# Designing a minibinder for an acyl carrier protein

A serine at the start of a helix marks this site on an acyl carrier protein from Verrucomicrobiota. Beyond it lies a patch of valine, leucine and methionine side chains, bordered by acidic residues. All structures and binding effects here are model predictions, and experiments might show otherwise.

The target sequence: MPDSRLPRLQRIFRDVLDEPSLQLAEDFSTAAHPEWDSVVMVQIVLAVEQEFGCELEMAQVAEIKSVADILRCLP

The starting 92-residue minibinder: QSPRRPPRYRRIQAKALRRFLKRVREQAESPEEGLEIVKKFFGRLFSNPEMRELFEELMRLAKRFFREPSDELEEELVEVFERFVRARARAA

Backbone model:
């Protein structure tokens, strides 16, 4: 089964990046996608906390470089 | 891309930044660690000189904030961040 969290992250990324056709994958990275910058990252992290009802460790979040990294931060 | 959509960097809510700063203060074990977290978040490359100046101002304010937190410094950080977001939207 695909990770059920990935479609929820995709909705967040589509909203924050204002790209309703965005296809999100675990290897989606800041290196390959310069639109995922510091401004976008703050919004994504807080939307993730709200969507998943969690409190992320900000030191860990600061090291995020890909969607896979986000998944590893989730409970 | 589409002129009908708001620019993707048009606005990050001031509440989101305040919540981020609060989390960093609560989780960092020292003011120096708090500053390093903020630096890693915002230290990604900027190719625009205006954004570089705002980043440096953000770092100076963040350093003061984590050493001596106050509502006044928090408001200054929010204001600098909002200018950063607007400058980023213009560059896009």
């Amino acid at each position: 089964m695909p990770d059920s969290r990935l479609p929820r992250l995709q909705r967040i990324f589509r909203d924050v990046l204002d790209e309703p056709s965005l296809q999100l994958a675990e290897d989606f990275s800041t290196a390959a996608h310069p639109e995922w910058d510091s401004v976008v990252m703050v919004q994504i992290v807080l939307a993730v906390e709200q969507e998943f009802g969690c409190e992320l460790e900000m030191a860990q979040v600061a090291e995020i470089k890909s969607v896979a990294d986000i998944l590893r931060c989730l409970p | 891309q589409s002129p009908r959509r708001p620019p993707r960097y048009r606005r990050i809510q001031a509440k989101a930044l305040r919540r981020f700063l609060k989390r960093v203060r609560e989780q960092a074990e020292s003011p120096e660690e708090g500053l390093e977290i903020v630096k890693k978040f915002f230290g990604r490359l900027f190719s625009n000189p205006e954004m570089r100046e705002l980043f440096e101002e953000l770092m100076r304010l963040a350093k003061r904030f984590f050493r001596e937190p106050s509502d006044e410094l928090e408001e200054e950080l929010v204001e600098v961040f909002e200018r950063f977001v607007r400058a980023r939207a213009r560059a896009a």

The binder's helix 1 runs past the target's Gln43, Leu46 and Met58. Helix 2 covers that serine, Ser38, along with Val42 and Ala62, while helix 4 reaches Asp37 and Val39. Each trial is compared with the parent, the best design so far.

## Around Ser38 and Met58

What happens when the binder receives R8Y+R44L? Predicted binding is about the same, so the parent stays. Position 8 has no steady target contact either way. Leu44 only grazes the target's Ser38 and cannot make arginine's hydrogen bond to the target's Ile64 backbone, which suggests that bond is dispensable.

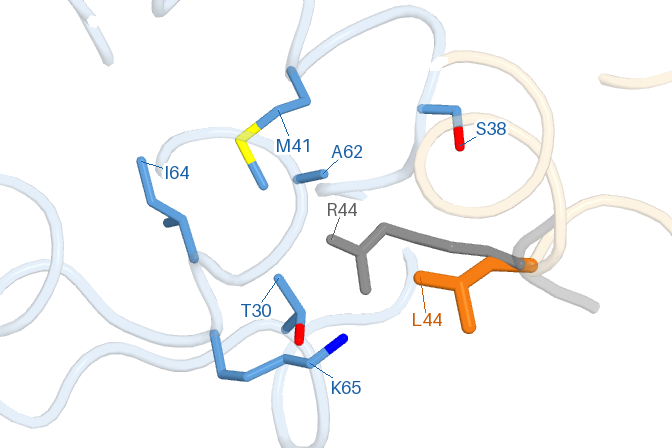
R44L near target Ser38 and Ile64, with the old side chain gray, the new one orange and target residues blue. The close-ups each come from a single predicted structure, whose polar contacts are dashed; the text goes by what most predictions agree on, which may be fewer bonds.

Does F42L+F84H change anything? The pair is predicted to be neutral and is set aside. The binder's Phe42 packs on the target's Ser38 and Val42, and Phe84 on its Val39; the replacements lose nearly all of this. Binder Gln13 now reaches Val39, perhaps compensating.

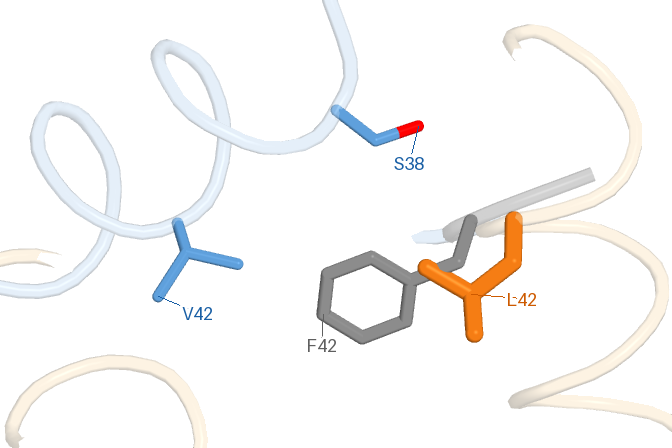
F42L beside target Ser38 and Val42.

What about R23I+Q27Y, on helix 1? Predicted binding is weaker, and the model cannot place the variant reliably. In the parent, Arg23 forms salt bridges with the target's Glu49 and Glu55, and Gln27 hydrogen-bonds to the target backbone at Leu56 and Met58. Isoleucine has no charge and tyrosine no amide, so either loss could matter.

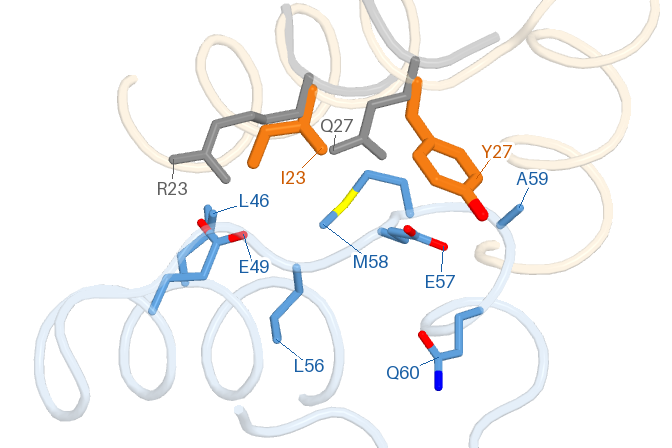
R23I+Q27Y laid onto the parent's pose, near target Glu49, Leu56 and Met58.

And P6R+R8M, near the binder's N-terminus? Predicted binding is essentially unchanged, and the parent stands. Neither position holds a contact with the target, before or after.

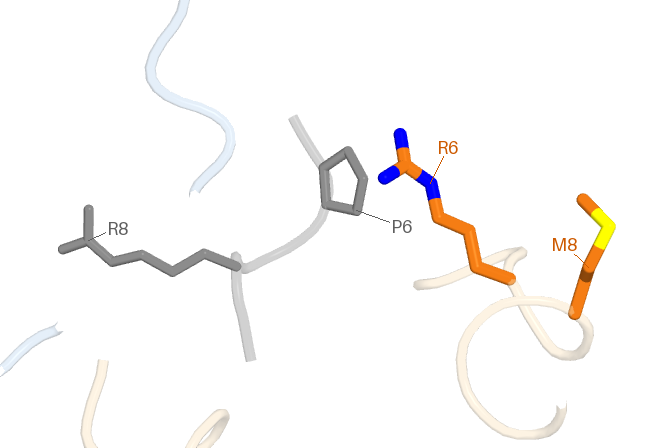
P6R+R8M, with the old binder laid onto the new pose and no target residue close enough to draw.

How does A16D+R23K+F41L fare? It is predicted to improve binding and becomes the parent. Asp16 still touches the target's Leu46, and Lys23 preserves both salt bridges. Leu41, on helix 2, keeps the backbone hydrogen bond to the target's Ser38 and packs on its Met41, Val61 and Ala62. It leaves target Val42, which binder Phe20 now contacts, while binder Gln27 gains a hydrogen bond to Glu55. The fit may be better, but no single substitution can take the credit.

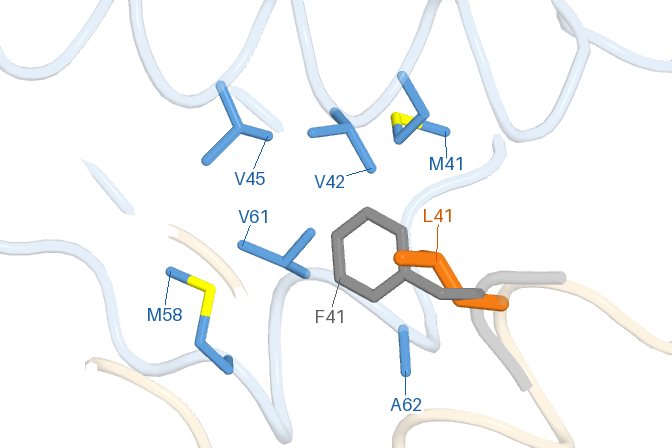
F41L among target Met41, Val42, Val61 and Ala62.

## The rim of the site and helix 2

What does Q27T+K40P do? Predicted binding is far weaker, with no dependable pose, and the variant is dropped. Threonine is probably too short for Gln27's hydrogen bonds. Proline cannot replace Lys40's salt bridge to the target's Glu63, and it may also distort helix 2.

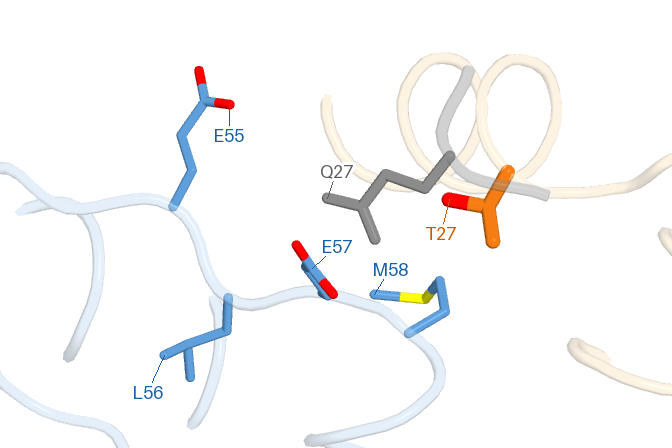
Q27T beside target Glu55, Leu56, Glu57 and Met58.

Where does Y9R+R10H+F20S lead? It is predicted to be strongly deleterious, and the binder's placement becomes uncertain. The parent's Tyr9 and Arg10 only brush the target, whereas Phe20 rests on its Val42 and Met58. A small polar serine on that greasy surface is a plausible culprit, though it is not tested alone.

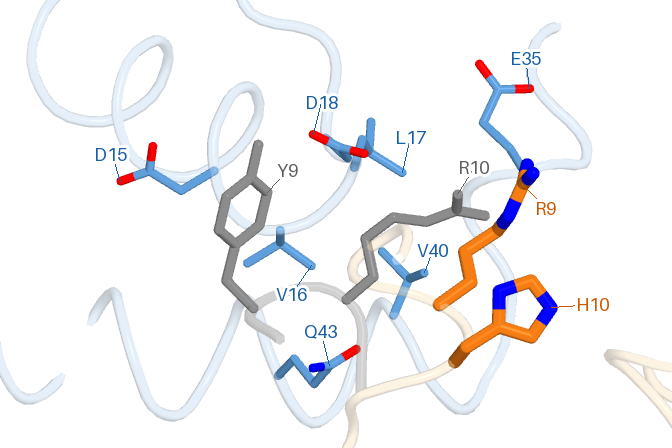
Y9R+R10H laid onto the parent's pose, near target Val16, Asp18 and Gln43.

What follows from Y9K+F42S? This variant is predicted to bind more weakly and is discarded. Lys9 just reaches the target's Asp18, and Ser42 retains little of phenylalanine's packing on target Ser38. On helix 4, Phe81 and Arg88 stop packing on the target's Val39 and Asp37. Lost bulk at position 42 may contribute.

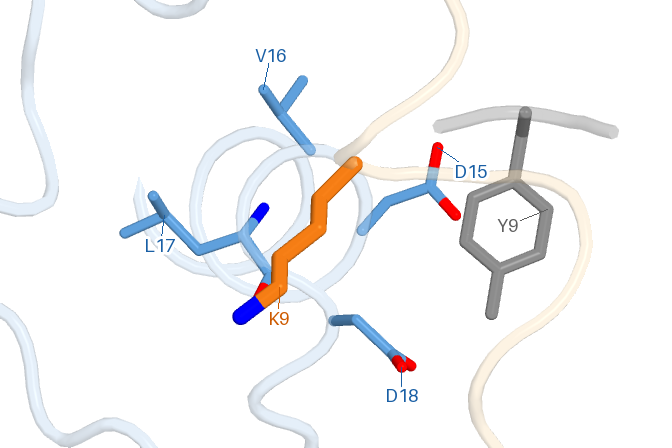
Y9K near target Asp18, with the old binder laid onto the new pose.

How about Y9P+L41A? Predicted binding is weaker, so the parent remains. Pro9 makes no lasting contact, and binder Lys40 loses its packing on Glu63. Ala41 keeps the hydrogen bond to the target's Ser38, which needs only backbone, but no longer packs on Met41, Val61 or Ala62. That hydrophobic patch probably wants a longer side chain.

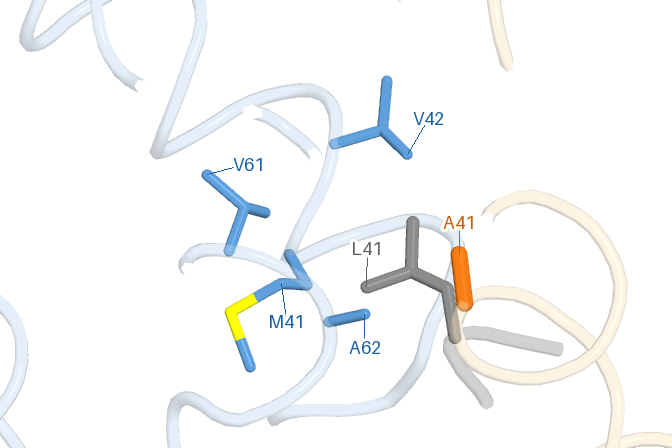
L41A facing target Met41, Val61 and Ala62.

Does R11G+N48T matter? The pair is predicted to be neutral and is not kept. Position 11 skims the target's Gln43 either way, loop position 48 stays clear, and binder Tyr9 settles against Gln43. The same helix 4 contacts disappear as with Y9K+F42S, so their loss alone is unlikely to explain that result.

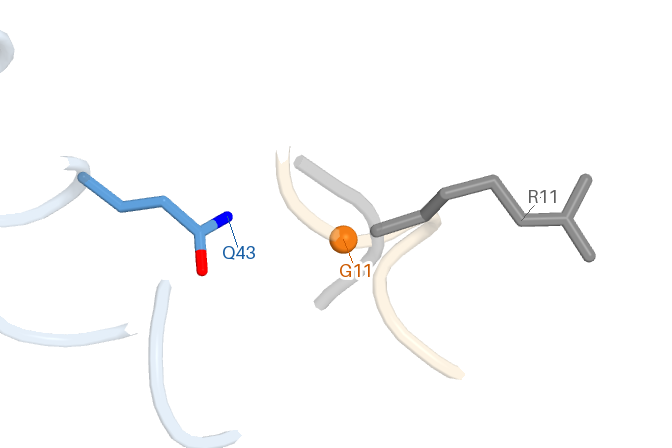
R11G next to target Gln43.

What comes of Q13I+R44P? Predicted binding is stronger, making this the new parent. Ile13 only grazes the target's Gln43, and position 44 has no steady contact before or after. Binder Tyr9 gains packing on the target's Val39 as Phe81 loses it. These contacts do not explain the gain.

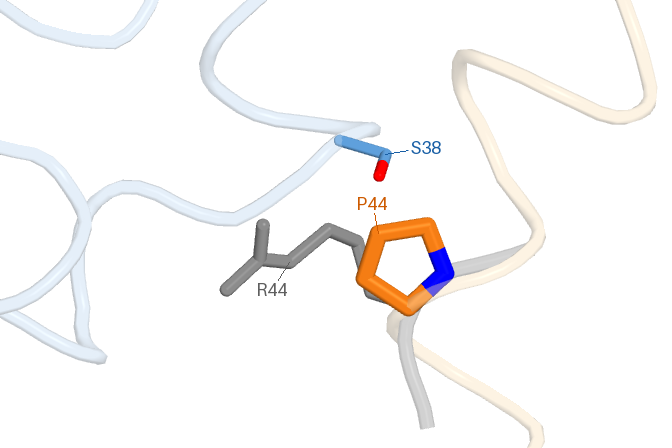
R44P near target Ser38.

## Along Val39 and Val42

How does the interface respond to F20V+R86E? Predicted binding holds level, and the parent is retained. Val20 keeps the target's Val42 but falls short of Met58, while the binder's Asp16 and Phe42 also come to pack on Val42. Position 86 makes no contact. An aromatic ring at 20 appears optional.

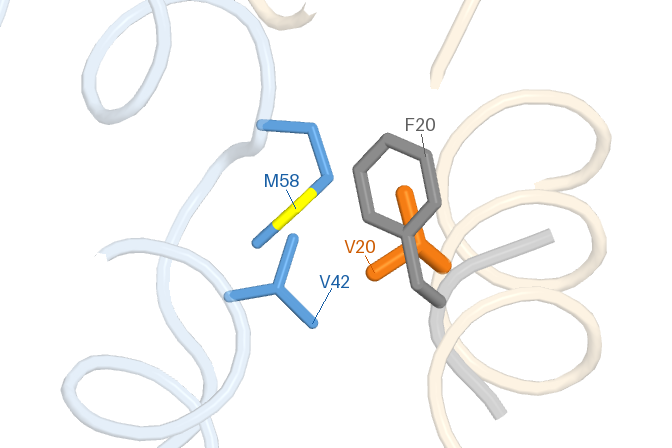
F20V beside target Val42 and Met58.

And if helix 2 takes L41I+F42Q? This is predicted to impair binding and is not adopted. Ile41 touches the target's Ser38 and Ala62 but loses Met41 and the backbone hydrogen bond. Gln42 forms its own bond to Ser38, yet binder Leu45 leaves Asp37 and Ser38, and Arg88 loses its salt bridge to Asp37. One new hydrogen bond apparently cannot repay all that.

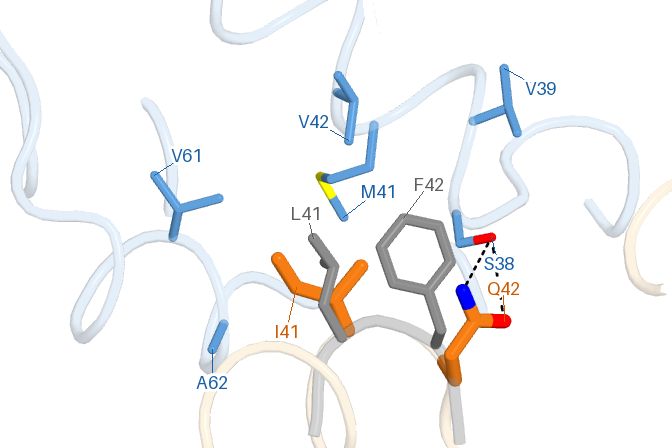
L41I+F42Q around target Ser38, Met41 and Ala62.

What is the effect of Y9V+V24Q+F42M? Predicted binding is much weaker, no trustworthy pose emerges, and the parent stays. Its Tyr9 hydrogen-bonds to the target's Asp37 and packs on Val39 and Val40, its Val24 lies on Met58, and its Phe42 on Ser38. Losing the hydroxyl at 9 or putting a polar amide against Met58 could each be costly.

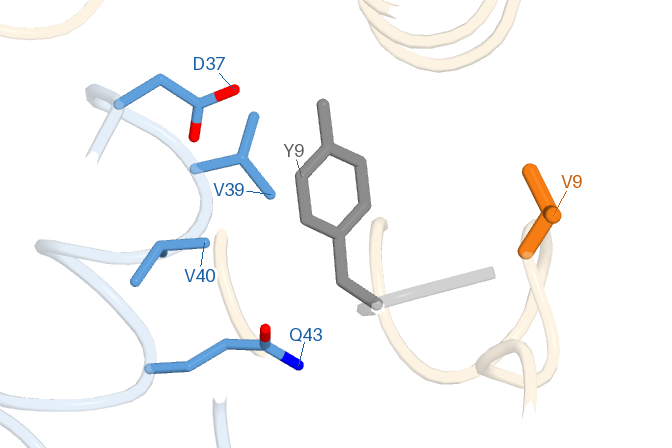
Y9V laid onto the parent's pose, near target Asp37, Val39 and Val40.

What does L17M+F20V bring? Predicted binding barely moves, so neither substitution is kept. Met17 reaches the target's Val42, where leucine has no steady contact, and binder Phe42 joins it. Val20 gives up Met58, however, and binder Lys23 loses packing on Glu49. Gains and losses may cancel.

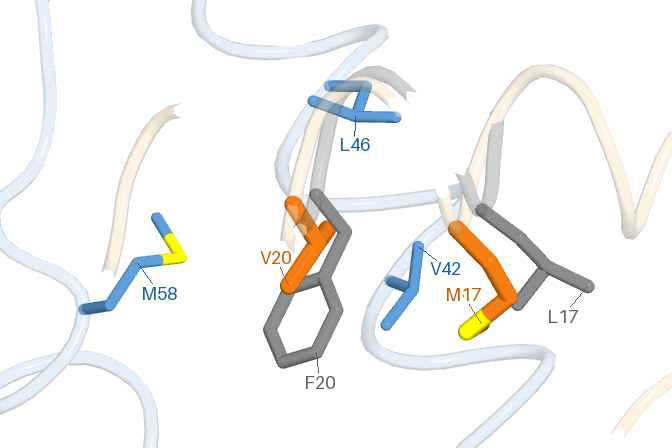
L17M+F20V near target Val42, Leu46 and Met58.

What if the pair is L17M+F20Y? The variant is predicted to bind more tightly and takes over as parent. Met17 packs on the target's Val39 and Val42, while Tyr20 spans its Val42 and Met58. Only position 20 differs from the previous trial, so the predictions favor tyrosine over valine in this setting, perhaps because the ring still reaches Met58.

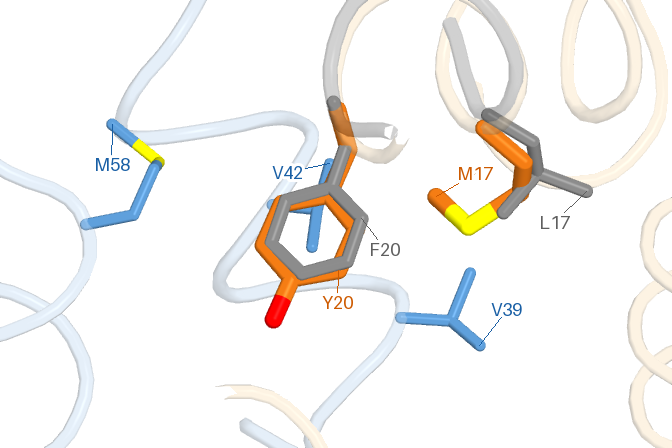
L17M+F20Y against target Val39, Val42 and Met58.

Then how does Y20V+V85L do? It is predicted to be beneficial and is carried forward. Val20 trades the target's Met58 for Leu46 and keeps Val42. On helix 4, Leu85 packs on the target's Val39, which valine hardly reaches. The binder's Leu45 also gains Val39, and Leu41 exchanges Met41 for Val61, although Asp16 lets go of Gln43 and Glu26 nears the like-charged Glu55. Since valine at 20 brings no gain in earlier trials, better cover of Val39 is the likelier explanation, though Leu85 is not tested alone.

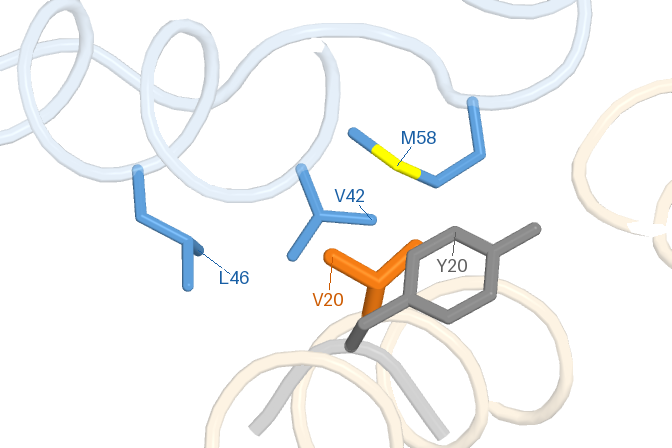
Y20V beside target Val42, Leu46 and Met58.

## Facing Ala62 and Glu63

What happens with V24I+K40E? Predicted binding is weaker, and the parent holds. Ile24 packs on the target's Met58 just as valine does, but Glu40 replaces the salt bridge to the target's Glu63 with two negative charges close together, a likely penalty. Binder Lys23 gains a hydrogen bond to the Leu56 backbone, while packing on the target's Val42, Leu46 and Val61 thins.

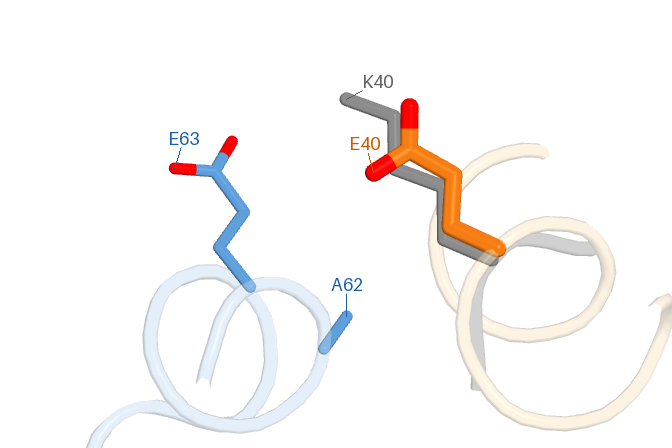
K40E facing target Ala62 and Glu63.

And V24I+K40E+A92Q? The set is predicted to impair binding severely and is dropped. Ile24 stays on the target's Met58, while Glu40 only brushes its Ala62 and the salt bridge is again missing. Gln92, at the binder's tail, makes no steady contact, so the contacts do not account for the larger fall.

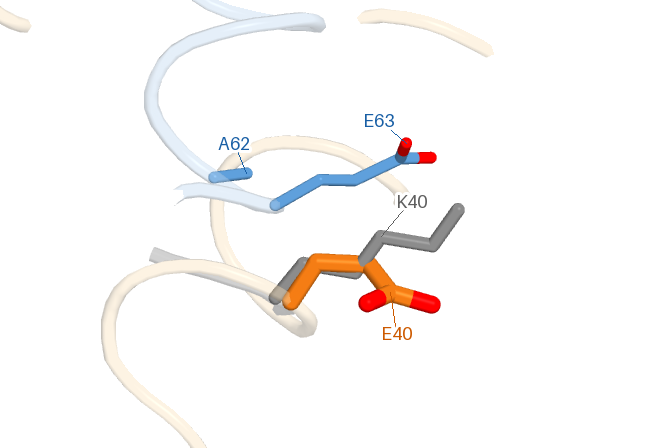
K40E in the triple variant, beside target Ala62 and Glu63.

## What this target wants

The best design comes from the Y20V+V85L trial and differs from the start by Q13I+A16D+L17M+F20V+R23K+F41L+R44P+V85L. It is predicted to bind far more tightly, with a confidently modelled interface.

Its sequence: QSPRRPPRYRRIIAKDMRRVLKKVREQAESPEEGLEIVKKLFGPLFSNPEMRELFEELMRLAKRFFREPSDELEEELVEVFERFLRARARAA

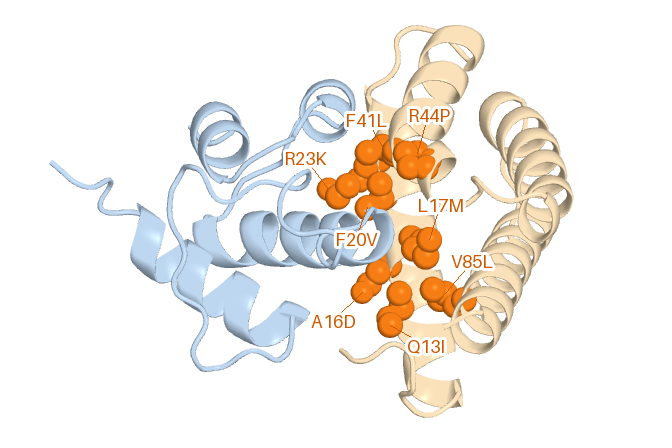
The final complex, with the target pale blue, the binder pale orange and side chains that differ from the start as orange spheres.

The predictions favor hydrophobic cover for the middle of the site. The binder's Met17, Val20 and Phe42 meet the target's Val42, with Val20 also on Leu46. Binder Val24 and Ile37 meet Met58, and Leu45 and Leu85 meet Val39. Position 20 accommodates valine or an aromatic ring, while position 41 does best with leucine, packed on the target's Val61 and Ala62 with its backbone bonded to Ser38.

At the acidic rim they favor positive side chains: binder Lys23 for the target's Glu49, Lys40 for Glu63 and Arg88 for Asp37. Binder Gln27 supplies an amide for the backbone of the target's Leu56 and Met58.

The changes to avoid, each seen only alongside other substitutions, are polar residues at binder positions 20, 24 and 42, alanine or isoleucine at 41, and replacement of Tyr9 or Gln27. Above all, the predictions favor keeping the positive charges at 23 and 40, where they face the target's glutamates.